User: The target is the ribonuclease P protein component from a Bdellovibrionales bacterium: MAHGNQSSGSRRDESLGPQRRIKRRQDFLRIQQGGRKARSRHLLLAMALPREAEQAESRLGITVTRKIDKRAARRNTFKRRIREHYRRLRSRLQQPTDIVVIALAGATELGFEELGRELKGVLRKAKLL
The starting design is a 63-residue minibinder: MEKKLSKEELDRLYNKFYEMFKEEAKKNGLNPEERPEDMELYFSAALLAVQYGDDDFEVDVFN

Co-folded model of the target and the binder:
Amino acid sequence: MAHGNQSSGSRRDESLGPQRRIKRRQDFLRIQQGGRKARSRHLLLAMALPREAEQAESRLGITVTRKIDKRAARRNTFKRRIREHYRRLRSRLQQPTDIVVIALAGATELGFEELGRELKGVLRKAKLL
Amino acid sequence: MEKKLSKEELDRLYNKFYEMFKEEAKKNGLNPEERPEDMELYFSAALLAVQYGDDDFEVDVFN
């Protein structure tokens, strides 16, 4: 059997081949062009059906910019609160969906319950609840 | 929200987003080259950040 799994001190710097770049470009154009969007006052929701039909669970992406709030702690609190509300809601989603939540102006100023109400509202607007 | 990013903007952002995605995957102990679906979600979130904000943003897809 092999041993000394990685005995050398060299690093690997290999990048992706051209074929993978083309696929990735088509991938995110598909979401941008074919995805659905819903908006509330403080949240933008973008969503797309999973690429593979057998995906059993929704996936969540969360993004927030420094333009929205320059303080990292506030941005982290926003992301954590979205995750917490999402965990409580995910079993109620109408179907497995890839979901991106983006903070809009003022989003990091909402309290925990206000944020949850807006998240539910925008999910309902998107017909995921 | 009709206007999509131009082809030139997408080409520039692709390399930036891929480097950012590699860093985030590495922090989670993952091989970015084996996770195209995570990368797609990451890119979608990053594109939204650019369209509705600026290029100084954070993305969380490993939750």
How does it sit?

Advisor: All structures and binding outcomes here are computed, with no experiments behind them. The binder's first helix rests L10 and Y14 on target F28. Its second lays L41, A45 and L48 across the target's sheet, with F43 and L47 also meeting F28. Its closing stretch pairs backbone to backbone with target I62, V64 and R66, while binder D56, E58 and D60 form salt bridges to target R66, R75, K79 and R83.

User: Suppose someone swaps in G53W. Would that be an upgrade for binding?

Advisor: No, the prediction is a large downgrade. Binder G53, in a loop, only grazes target T65 and K67, and with tryptophan there is no reliable pose. The loop may need glycine's flexibility or small size.

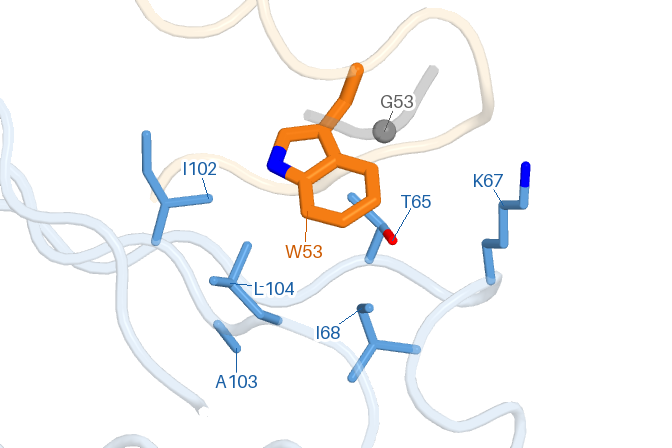
G53W near target T65, K67 and I68, with the old side chain gray, the new one orange and target residues blue. The close-ups each come from a single predicted structure, whose polar contacts are dashed; the text goes by what most predictions agree on, which may be fewer bonds.

User: Is the binder worse after P36R than the running best?

Advisor: Yes, it is predicted to bind far worse. Binder P36, in the second helix, brushes target R24, and the variant finds no convincing placement. Arginine could repel R24, or the helix could miss proline's rigidity.

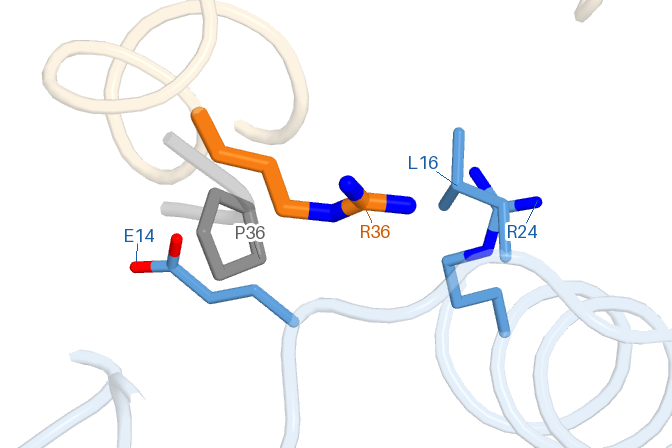
P36R with target E14, L16 and R24.

User: Does the L41I variant outperform the running best?

Advisor: No, it underperforms in the predictions. Leucine lies against target R59, L60, G61 and D98. Isoleucine trades L60 and G61 for I99 and V100, and binder N63 loses its hold on target L60 and R83. Both side chains are hydrophobic, so shape probably matters here.

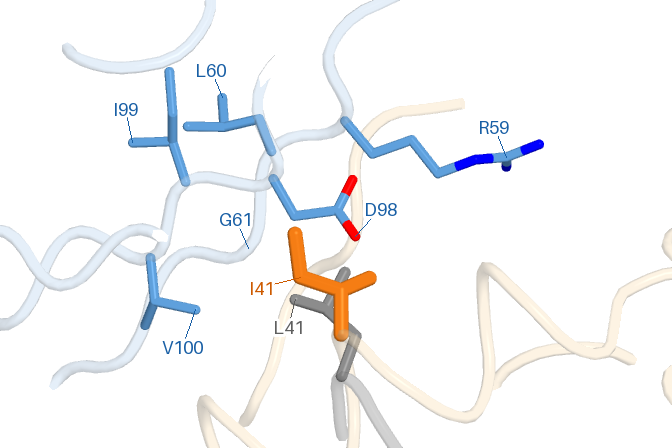
L41I among target R59, L60, G61, D98, I99 and V100.

User: Would Y14D/E33D/D56Y be an upgrade?

Advisor: No, a large predicted downgrade, with no dependable pose. The swaps remove the ring that lies on target R24 and F28 and the acid that pairs with target R66. Either loss could matter, while binder E33 has no lasting contact to lose.

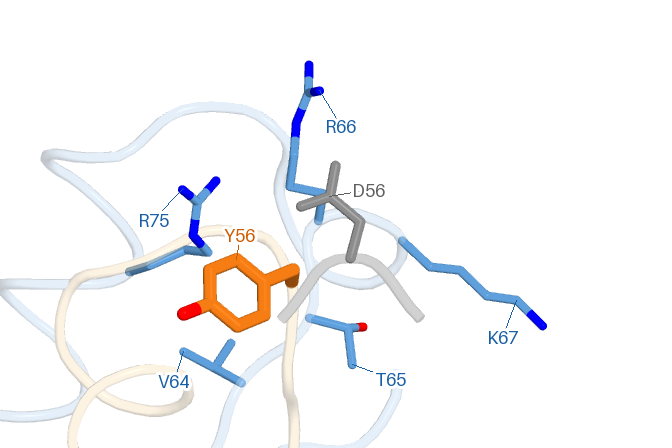
D56Y, overlaid on the earlier pose, near target T65, R66 and K67.

User: Is binding worse after L41P/F43H/L48Y?

Advisor: Yes, far worse as modelled, and the pose is uncertain. All three alter hydrophobic contacts of the second helix, with the target's sheet or its F28. Proline may also disrupt the helix itself.

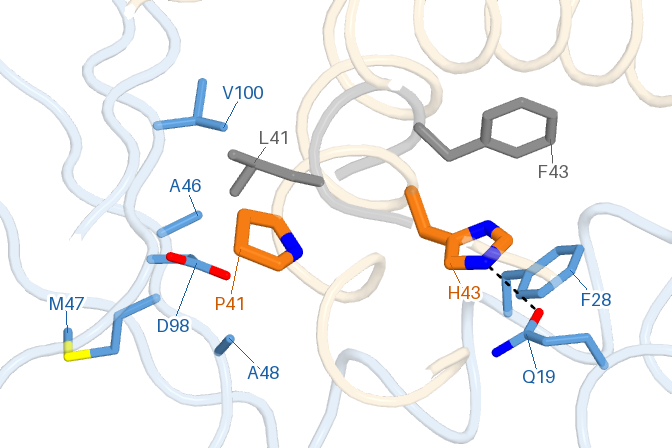
L41P and F43H with target F28, A46, D98 and V100.

User: Does E33Q/A45H/L48I outperform the running best?

Advisor: No, it is predicted to fall far behind, without a trustworthy pose. Binder A45 and L48 both rest on target V100. Histidine may crowd that spot, though the swaps aren't tested separately.

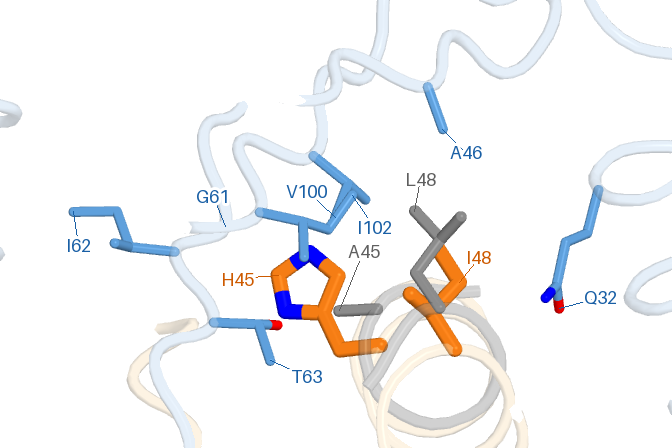
L48I and A45H facing target A46, T63, V100 and I102.

User: Suppose K4N/L5S/E58R goes in. An upgrade?

Advisor: No, a steep computed downgrade, and no clear pose emerges. Binder K4 and L5 hardly reach the target, but E58 pairs with target R75 and K79. Putting a positive charge beside them is the likeliest problem.

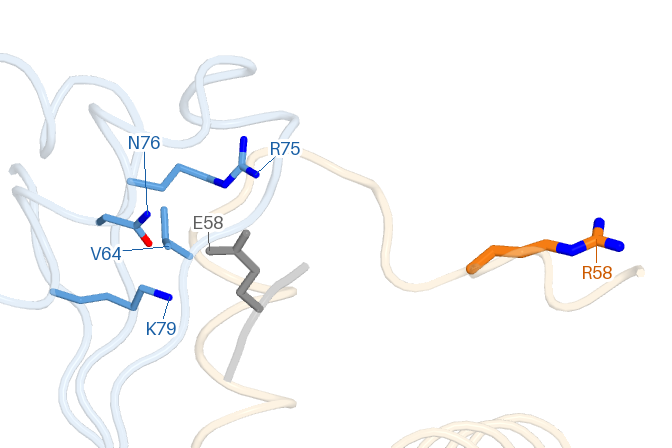
E58R, overlaid on the earlier pose, near target R75, N76 and K79.

User: Is the binder worse with P32V/L48Y/E58Q?

Advisor: Yes, it is expected to bind worse. Binder position 32 stays off the interface, and Y48 leaves target V100 for K37 and I102 while keeping A46. Q58 retains the backbone bond to target V64 and hydrogen-bonds to R75 and N76, but cannot form salt bridges. That lost charge may be the cost.

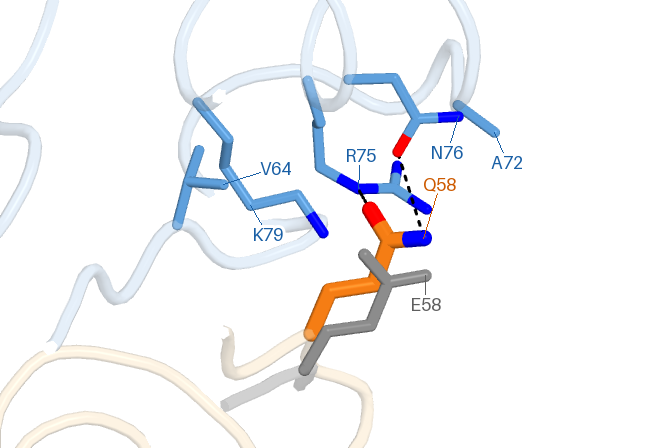
E58Q with target V64, R75, N76 and K79.

User: Does D54E outperform the running best?

Advisor: Yes, it outperforms in the predictions and becomes the running best. In the binder's loop, aspartate only skims target T65 and K67. Glutamate, one carbon longer, lies against T65 and forms a salt bridge with K67, so reach is the likely benefit. Binder F57 and E58 also gain packing, although L48 slips off target V100.

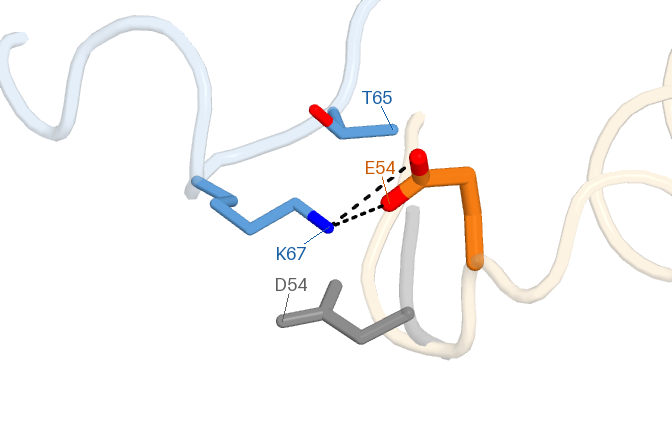
D54E beside target T65 and K67.

User: Would adding L41E/A45F/D60Q be an upgrade?

Advisor: No, a predicted downgrade. The pose shifts, and binder F45 covers much of the patch L41 held, while E41 keeps only target R59, now with a salt bridge. Q60 loses both the backbone bond to target I62 and the pairing with R83, which may outweigh the new contacts.

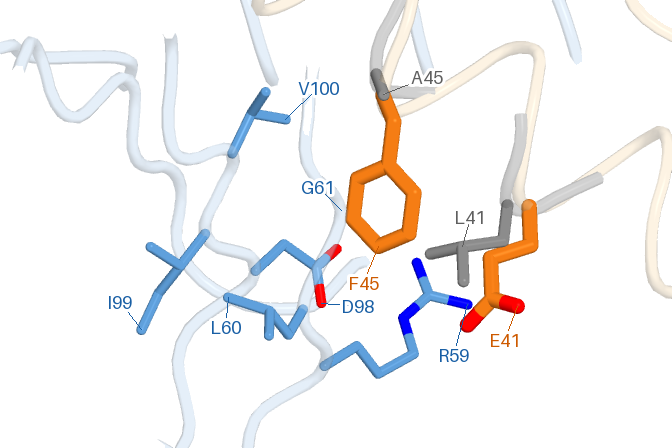
L41E and A45F near target R59, G61, D98 and V100, with the old binder overlaid on the new pose.

User: Is binding worse after L41V/E58W/V59L?

Advisor: Yes, far worse by prediction, with no settled pose. The swaps shorten binder L41, remove the acid facing target R75 and K79, and enlarge the residue on target T63. The first two echo earlier setbacks, but none is isolated.

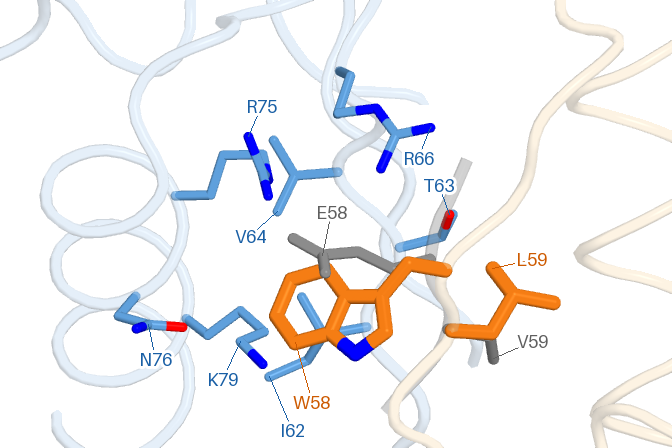
E58W and V59L with target T63, V64, R75 and K79.

User: Does D11P/A45G/D60N outperform the running best?

Advisor: No, it underperforms as modelled. Binder P11 touches target R25 without aspartate's salt bridge, and N60 keeps its backbone bond to target I62 but loses the bridge to R83. G45 exchanges packing on target V100 for a backbone hydrogen bond to T63. The lost charges, or proline within a helix, could be responsible.

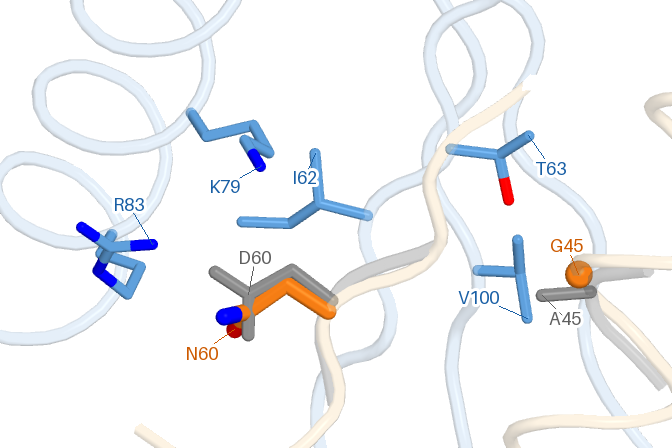
D60N and A45G with target I62, T63, R83 and V100.

User: Suppose Y18F/E33F/F57W is swapped in. An upgrade?

Advisor: No, a computed downgrade. Binder positions 18 and 33 make little or no contact. W57 keeps target T65 but loses T63, and binder E54 no longer pairs with target K67. The larger ring may unsettle this stretch.

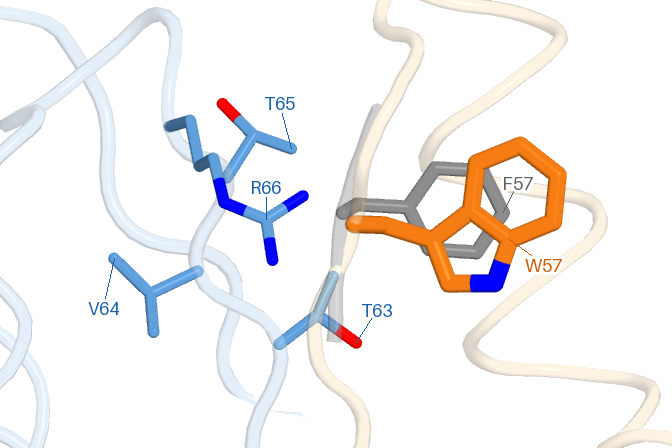
F57W near target T63, V64, T65 and R66.

User: Is the binder worse after N15D/E37K/Y52L?

Advisor: No, it is predicted to bind better, and this becomes the running best. Binder position 15 still has no stable contact, K37 meets target R59 as glutamate did, and L52 sits on target L44 as tyrosine did. The contacts don't explain the gain.

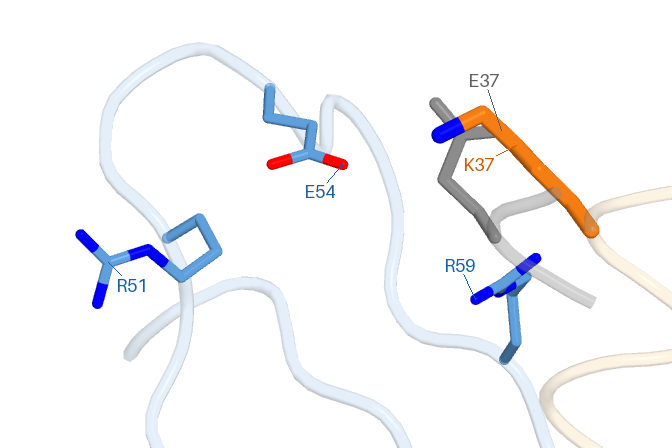
E37K with target R51, E54 and R59.

User: Does K7H/D38N/D60E outperform the running best?

Advisor: No, it trails far behind in the predictions. Binder H7 gains a hydrogen bond to target R25, N38 still just brushes target R59, and E60 keeps aspartate's links to target I62 and R83. Binder F57 loses target T63, but new salt bridges appear elsewhere, so the contacts hardly account for the drop.

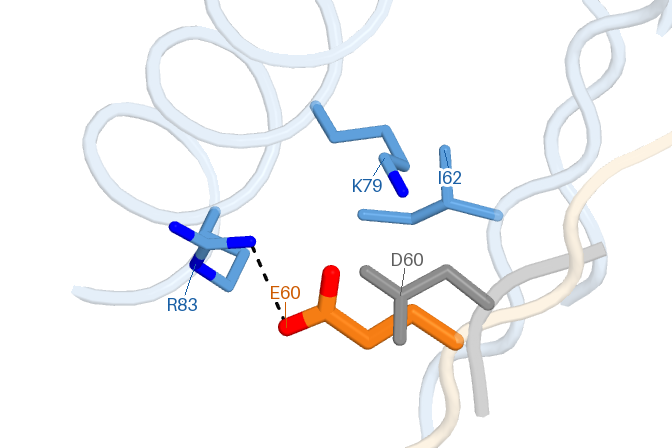
D60E near target I62, K79 and R83.

User: Would E34K/D38S/V59R be an upgrade?

Advisor: No, a large predicted downgrade, with no credible pose. Binder E34 and D38 contribute little direct contact, while V59 rests on target T63. Each swap makes the binder more positive, which probably suits this arginine-rich target poorly.

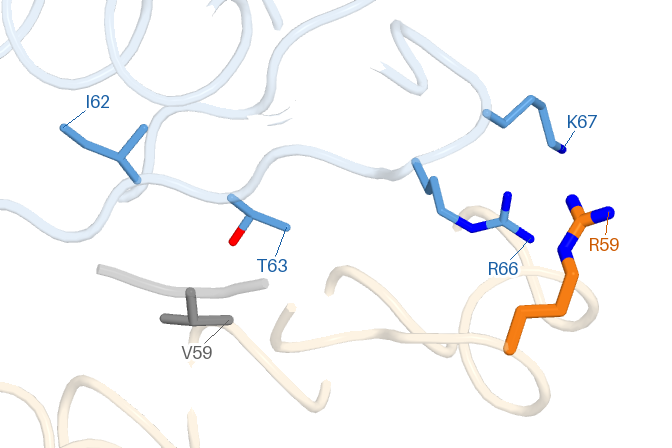
V59R, overlaid on the earlier pose, near target I62, T63 and R66.

User: Is binding worse after D11S/A45G/Q51R?

Advisor: No, it is predicted to be better, making this the running best. Binder S11 hydrogen-bonds to target R25, and D15 takes over the salt bridge to it. G45 again swaps target V100 for a backbone bond to T63, and R51 keeps glutamine's hydrogen bond to target Q32. Binder Y14 and L52 gain packing on target R25 and I102, respectively. A45G also appears in a losing variant, so it can't be credited alone.

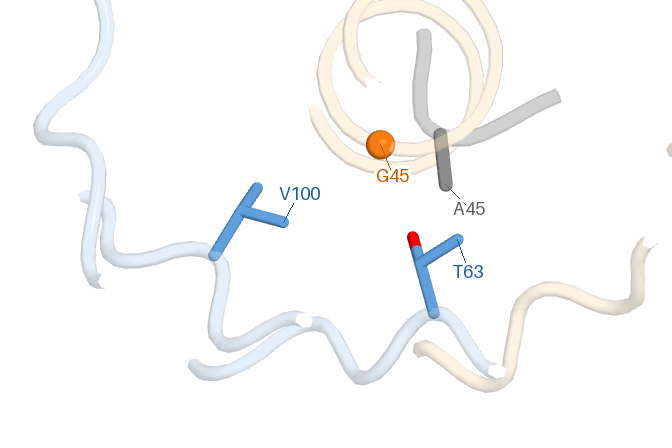
A45G beside target T63 and V100.

User: Does K4E/F43L/V59T outperform the running best?

Advisor: No, it underperforms as computed. Binder E4 stays clear of the target, L43 still meets target F28, and T59 hydrogen-bonds to target T63 where valine packed. However, binder L10 loses target F28 and L29, perhaps because the smaller L43 supports that cluster less well.

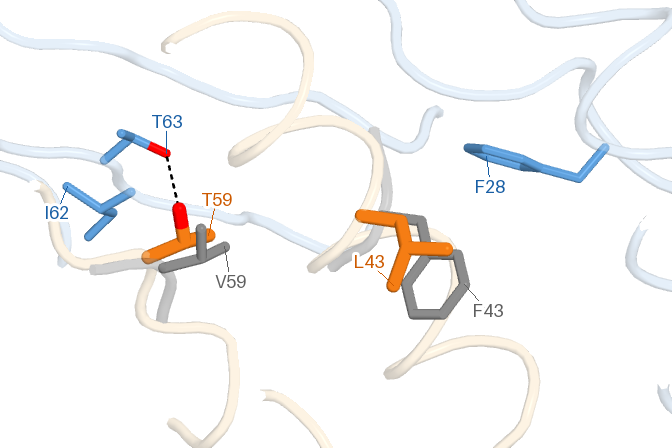
V59T and F43L with target F28, I62 and T63.

User: Which design is best overall?

Advisor: The one carrying D11S/N15D/E37K/A45G/Q51R/Y52L/D54E, predicted to bind far better than the start, with a confidently modelled interface: MEKKLSKEELSRLYDKFYEMFKEEAKKNGLNPEERPKDMELYFSGALLAVRLGEDDFEVDVFN

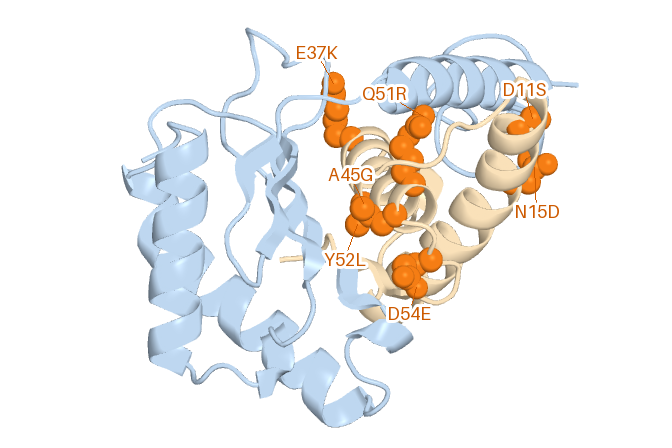
The final complex, with the target pale blue, the binder pale orange and side chains that differ from the start as orange spheres.

User: What does this target want from a binder?

Advisor: The predictions favor an acidic loop and strand that pair with the target's backbone and meet its positive side chains: binder E54 to K67, D56 to R66, E58 to R75 and K79, and D60 to R83. Length seems to count as well as charge, since glutamate beats aspartate at 54 but appears only in a losing variant at 60.

They also favor hydrophobic cover for target F28, from binder L10, Y14, F17, F43 and L47. Over the target's sheet, the best design has leucines at 41, 48 and 52, a small residue at 45, and F57 and V59 on target T63. Binder S11 and D15 supply polar partners for target R25.

The clearest swaps to avoid are G53W, P36R and L41I, each predicted to hurt alone. Bulk at 45 and loss of the acid at 56, 58 or 60 also look unfavorable, though that evidence comes only from combined swaps.